# Fitting a minibinder to a gamma-butyrobetaine hydroxylase-like domain

A binder at this site had to cover exposed hydrophobic side chains interspersed with arginines and acidic residues. Burying the former is usually favorable, whereas taking the latter out of water carries a cost. The target was a gamma-butyrobetaine hydroxylase-like N-terminal domain-containing protein from Rhodobacterales, and the binder was a 69-residue miniprotein. All structures were computer models, and all outcomes were predicted from them rather than measured.

Target sequence: MINTLAATPDSRALTVTWDSGEESTLSAEILRREARDAYSIRERVDHGVVRVLPGIAITALVQVGHGGVNVHFSDGHDRAIYPFEYLRELVDRFDN

Starting binder: MEYKYGNLTVELEKEDDFTVITIYSDDSYQEAFINPDGKIHAFLFVDGKSKKKTFDEVEDLVEWVDENQ

This is the structural model for those sequences.
Amino acid sequence: MINTLAATPDSRALTVTWDSGEESTLSAEILRREARDAYSIRERVDHGVVRVLPGIAITALVQVGHGGVNVHFSDGHDRAIYPFEYLRELVDRFDN
Amino acid sequence: MEYKYGNLTVELEKEDDFTVITIYSDDSYQEAFINPDGKIHAFLFVDGKSKKKTFDEVEDLVEWVDENQ
Repeated sequence: MINTLAATPDSRALTVTWDSGEESTLSAEILRREARDAYSIRERVDHGVVRVLPGIAITALVQVGHGGVNVHFSDGHDRAIYPFEYLRELVDRFDN
Repeated sequence: MEYKYGNLTVELEKEDDFTVITIYSDDSYQEAFINPDGKIHAFLFVDGKSKKKTFDEVEDLVEWVDENQ
């Protein structure tokens, strides 16, 4: 379970504080590339990859229900939603 | 279009040439899309790990999500 979510001061990463006291960081680039909203799924099916602008940043975090967060990005993409279990998966894969 | 399936809310939103499917409750959230050829592509969570699945009918996807909450 997640205790807090916050963008870093430079807006280039998401800091996740877990209920265990663990603290993890996921870059905005990783979050955008690994987005699993329907538009990102379609882009990956059609083109094999989600294209990420250099310098991508987080512009907003919006809570979704009890178990997810909607992350808005500087490229205008505002549909990306990350269930907290997906954030755990991304941390395990990318934030050693 | 929106309807209920048990505790789930199912929304379909038609875009240009595909349809976005959103399935959610207080505790869960899943997205999928219907390809122009009718195949449904989803990224679903099983045992805390994401998996890519396809379905032939929206009902099959919704039933799967309901059973795996």

The binder presented a β-sheet and its loops to helices and neighboring segments of the target. Each mutant was made from, and compared with, the working design: the best sequence up to that point, initially the starting binder.

## The rim and center of the sheet

D26N was predicted to be neutral. Binder Asp26, in a loop, only grazed target His66, and asparagine did the same. The charge at this rim position appeared to matter little.

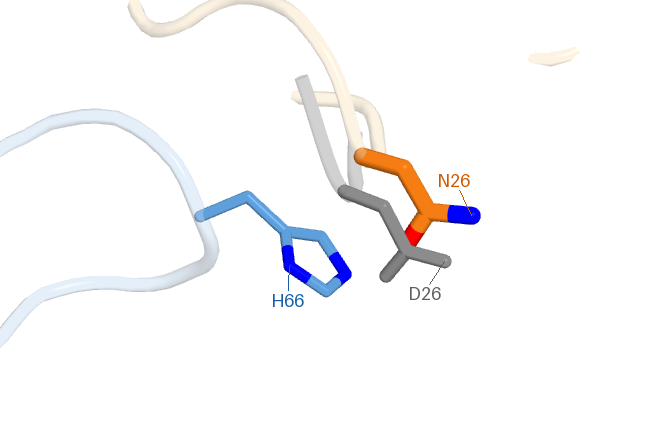
D26N beside target His66, with the old side chain in gray, the new one in orange and target residues in blue. These views use one predicted model apiece and draw its polar contacts as dashes; the text goes by what most predictions agree on, which may be fewer bonds.

F43V scored about the same as the working design. Binder Phe43, on the fifth strand, had rested against target Arg36 and Ile41. The valine mutant could not be placed reliably, but the outcome suggested that the ring contributed little overall.

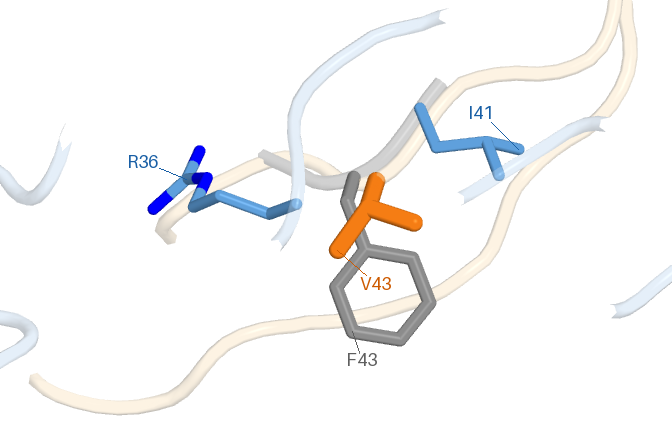
F43V with target Arg36 and Ile41.

## The side facing target Tyr39 and Arg79

E13A/E15W/K49A was predicted to bind more weakly. Binder Glu15, in a loop, had hydrogen-bonded to target Tyr39 and lain against it, while binder Glu13 and Lys49 only brushed target Arg79 and Glu89, respectively. Tryptophan might have been too bulky, but the mutant's pose was uncertain and no change could be singled out.

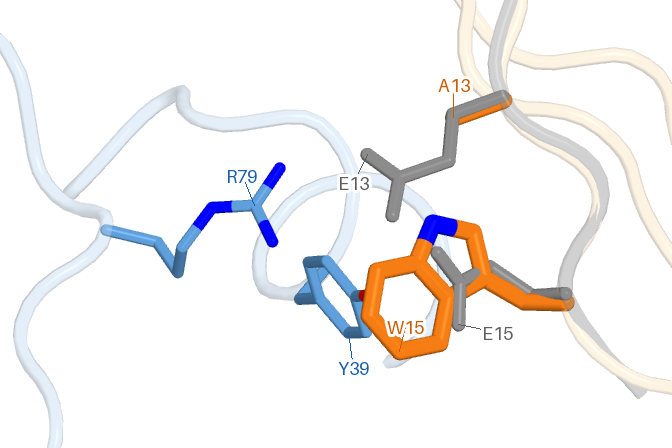
E15W and E13A, overlaid on the working design's pose, with target Tyr39 and Arg79.

E13K left predicted binding essentially unchanged. The lysine, on the binder's second strand, put a positive charge near target Arg79. Tolerance of this reversal suggested a marginal contact, perhaps screened by water.

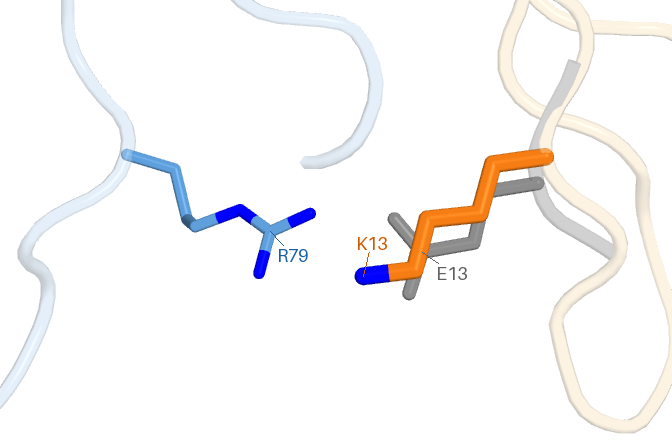
E13K near target Arg79.

E15S was also predicted to be neutral. Serine is much shorter than the glutamate that had reached target Tyr39, and the model did not settle on a dependable pose. The original hydrogen bond seemed dispensable.

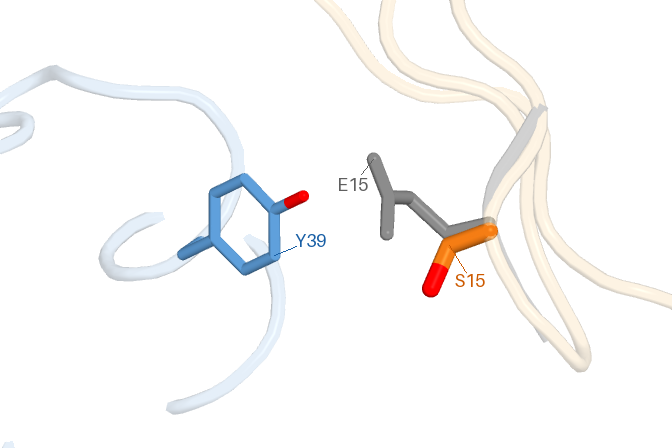
E15S with target Tyr39.

For A32F, the predicted effect was negative. Binder Ala32, on the fourth strand, had made only glancing contact with target Ala38, and the mutant's placement was uncertain. The contacts did not explain the loss, though a large ring could have disturbed the binder's own packing.

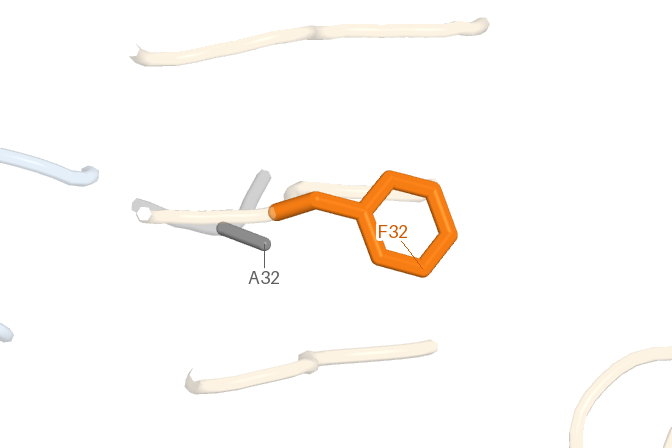
A32F overlaid on the working design's pose, with no target residue close enough to be drawn.

## The sheet against the target helices

F33T/F43V/S50T was predicted to impair binding. Binder Phe33, on the fourth strand, had covered target Ile41, Arg42 and Val45. Binder Ser50, on the sixth, had touched target Tyr86 and hydrogen-bonded to Glu89. No reliable pose emerged. Since F43V alone had been neutral, lost hydrophobic cover at binder position 33 was a plausible cause, although S50T or the combination could also have been responsible.

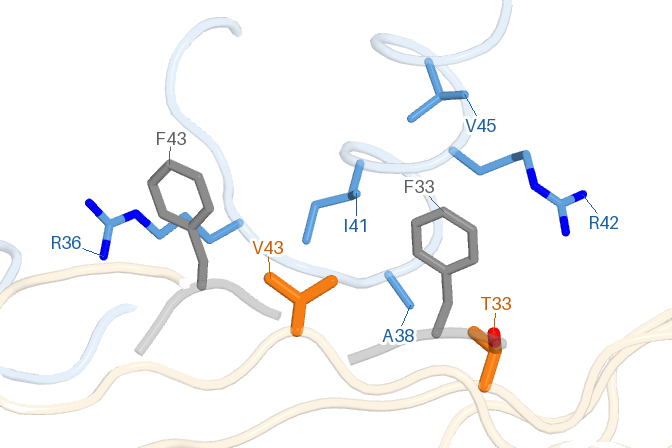
F33T and F43V with target Arg36, Ala38, Ile41, Arg42 and Val45.

E13F/F18S/S50E was inferior by the score. Besides altering the binder's peripheral Glu13, it removed the ring of binder Phe18, a loop residue that had lain against target Tyr39 and Arg42. It also put an acid where Ser50 had bonded to target Glu89. Lost packing and charge repulsion were both possible, and the poorly defined pose could not distinguish them.

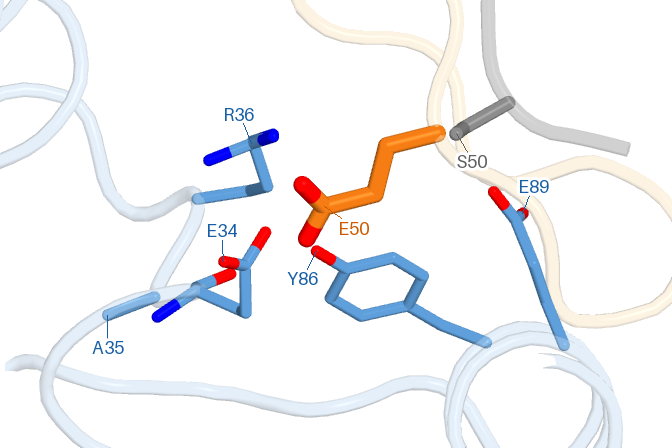
S50E overlaid on the working design's pose, with target Arg36, Tyr86 and Glu89.

F45L was predicted to bind much more tightly and became the working design. Leucine, on the binder's fifth strand, met the same target residues as phenylalanine had: Pro83, Glu85 and Tyr86. Elsewhere, target Arg36 gained backbone hydrogen bonds with binder Tyr29 and Phe43, and a hydrogen bond with Gln30. The smaller side chain may have kept the hydrophobic contact while letting the sheet settle more closely.

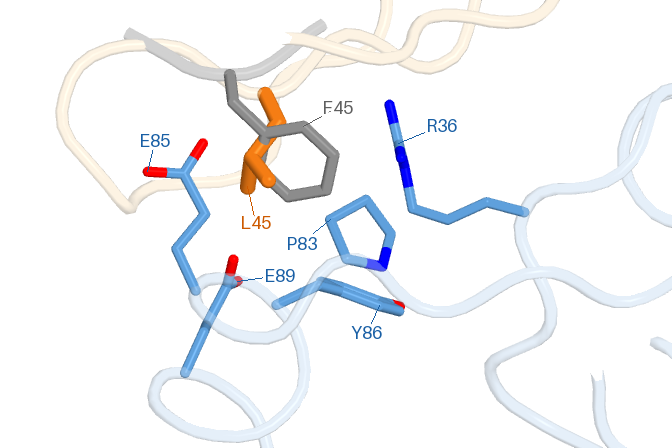
F45L with target Arg36, Pro83, Glu85, Tyr86 and Glu89.

## Around target Arg36, Ile41 and Arg44

F43E was predicted to be beneficial and joined F45L in the working design. Binder Phe43 had by then been touching target Arg36, Ile41, Arg44 and Tyr86. Glutamate retained the Ile41 contact and the backbone hydrogen bond with Arg36, and added a salt bridge to Arg44. Binder Tyr29 lost its bond with target Arg36, and Ser50 lost its Tyr86 packing and a bond to Glu89. The charge pairing apparently outweighed these losses.

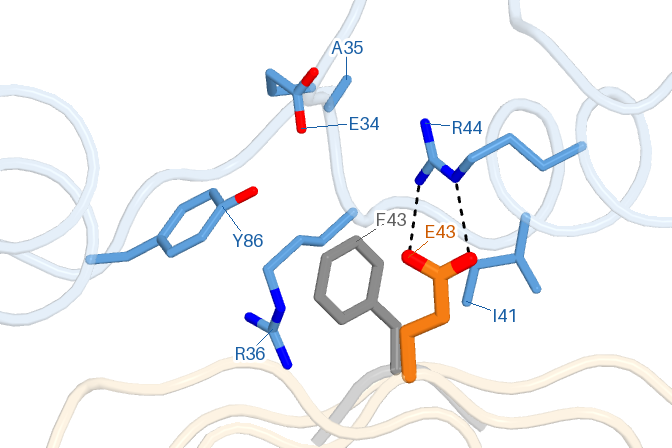
F43E with target Arg36, Ile41, Arg44 and Tyr86.

E15Q/Y29N/E43Y was predicted to be strongly deleterious. It removed the acid that paired with target Arg44, replaced the binder ring that lay on target Ile81, and neutralized binder Glu15. The complex could not be modeled with confidence. Losing the salt bridge was a likely contributor, but this mutant did not isolate it.

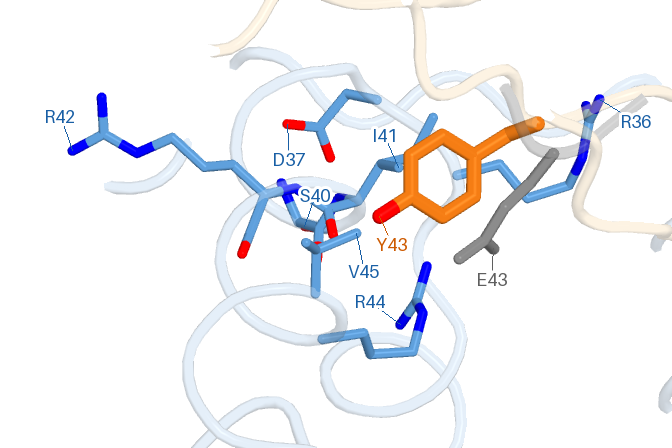
E43Y overlaid on the working design's pose, with target Arg36, Ile41 and Arg44 among the surrounding residues.

With E43K, predicted binding was far weaker. No trustworthy pose was obtained, but lysine would exchange the salt bridge for a positive charge near target Arg36 and Arg44. This single change supported the inference that the pocket favored an acid.

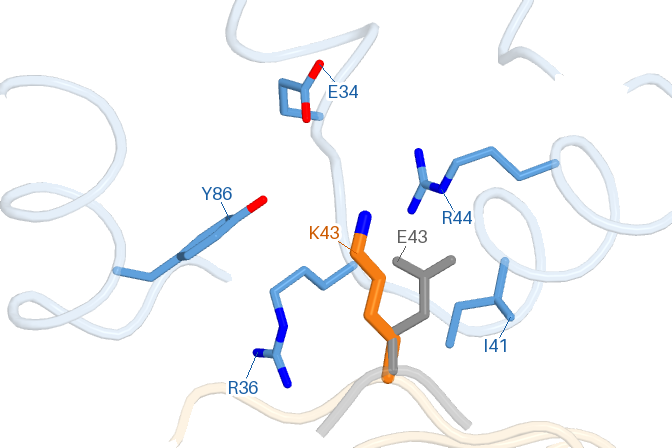
E43K overlaid on the working design's pose, with target Arg36, Ile41, Arg44 and Tyr86.

V20P/H41Y/S50V was predicted to improve binding, and all three changes were carried forward. On the binder's third strand, Pro20 touched target Ala38 and Tyr39, where valine in the working design had reached only Ala38. Binder Tyr41 lay against target Val45, as histidine had. Binder Val50 made firm contact with target Arg36 and Tyr86, which serine had only skimmed.

Binder Glu43 also traded its backbone hydrogen bond with target Arg36 for packing and a salt bridge there. Binder Gln30 and Leu45 lost their Arg36 contacts, and Asp47 approached the like-charged target Glu85. Fuller nonpolar packing and the added charge pair could explain the gain, but credit could not be divided among the changes.

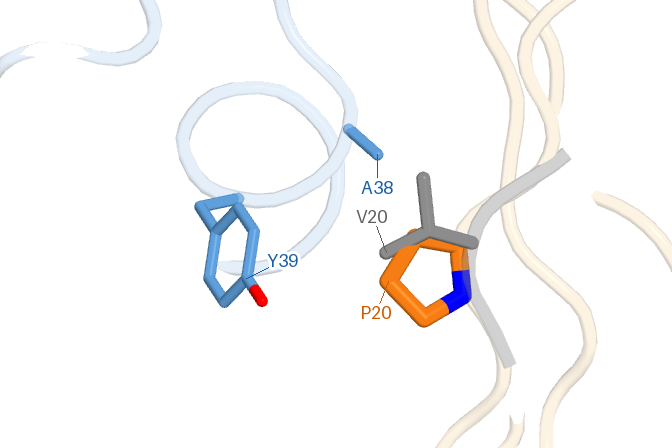
V20P with target Ala38 and Tyr39.

The predicted effect of E43W was strongly negative. Tryptophan still touched target Ile41 and Arg44 and made a backbone hydrogen bond with Arg36, but could not form glutamate's salt bridges to the arginines. Binder Lys49 also lost its salt bridge with target Glu89, and Val50 its contact with Arg36. Neither the large ring nor new contacts elsewhere, such as binder Phe18 on target Ala38, appeared to compensate.

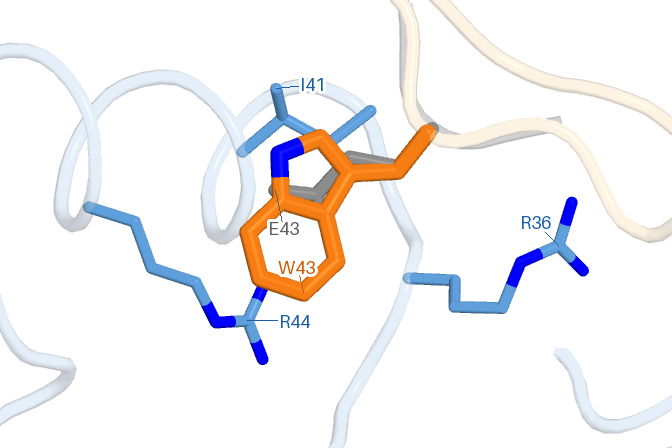
E43W with target Arg36, Ile41 and Arg44.

## The binder's fourth strand

Q30N was predicted to make little difference and was not kept. Binder Gln30 had no persistent target contact, whereas asparagine hydrogen-bonded to target Arg36. Binder Glu43 meanwhile exchanged its salt bridge and packing with that arginine for a backbone hydrogen bond. The gains and losses may have roughly canceled.

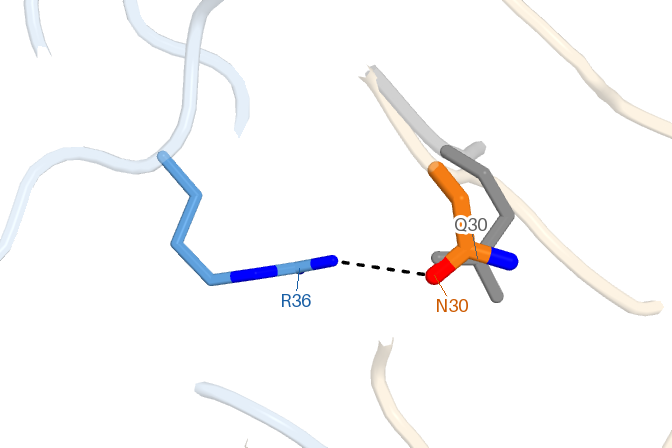
Q30N with target Arg36.

Y29V was predicted to bind more weakly. The ring of binder Tyr29 had rested on target Ile81, but the shorter valine lost that contact and only grazed Arg36. Binder Glu43 again lost its salt bridge to target Arg36. Because that had also happened in the neutral Q30N mutant, uncovering Ile81 seemed the likelier cause.

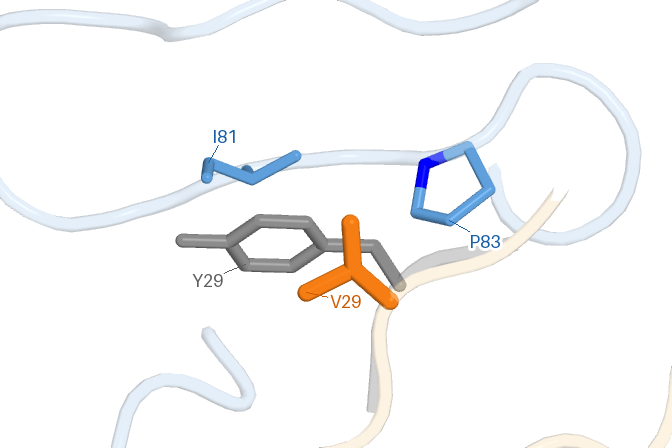
Y29V with target Ile81 and Pro83.

## The whole interface

The best design carried V20P/H41Y/F43E/F45L/S50V. It was predicted to bind far more tightly than the starting binder, and its interface was modeled with confidence.

Final binder: MEYKYGNLTVELEKEDDFTPITIYSDDSYQEAFINPDGKIYAELLVDGKVKKKTFDEVEDLVEWVDENQ

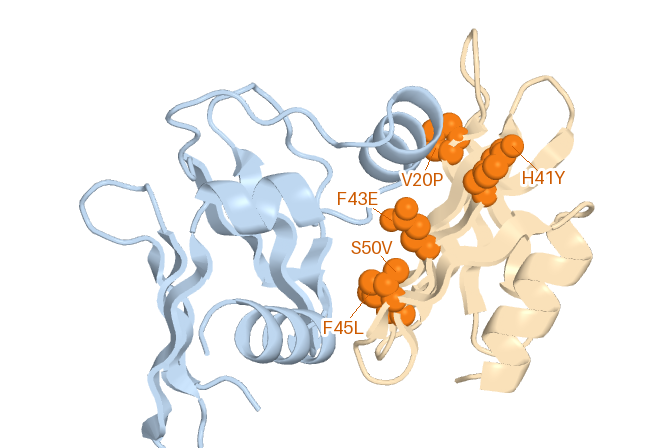
The final complex, with the target in pale blue, the binder in pale orange and side chains that differ from the start as orange spheres.

The predictions favored three features most clearly: glutamate at binder position 43, paired with target Arg36 and Arg44; leucine rather than phenylalanine at 45, against target Pro83 and Tyr86; and a side chain large enough to reach target Ile81 at 29, where tyrosine served.

Binder Pro20, Tyr41 and Val50 were favored as a set, covering the target's Ala38/Tyr39, Val45 and Arg36/Tyr86 patches, respectively. Binder Phe18 and Phe33 seemed worth keeping against the helix bearing target Arg42, although they were replaced only alongside other changes. Binder positions 13, 15, 26 and 30 tolerated the single changes tried.

The predictions argued against lysine or tryptophan in place of binder Glu43, a short side chain at 29 and a bulky one at 32. More tentatively, they discouraged an acid at binder position 50, near target Glu89.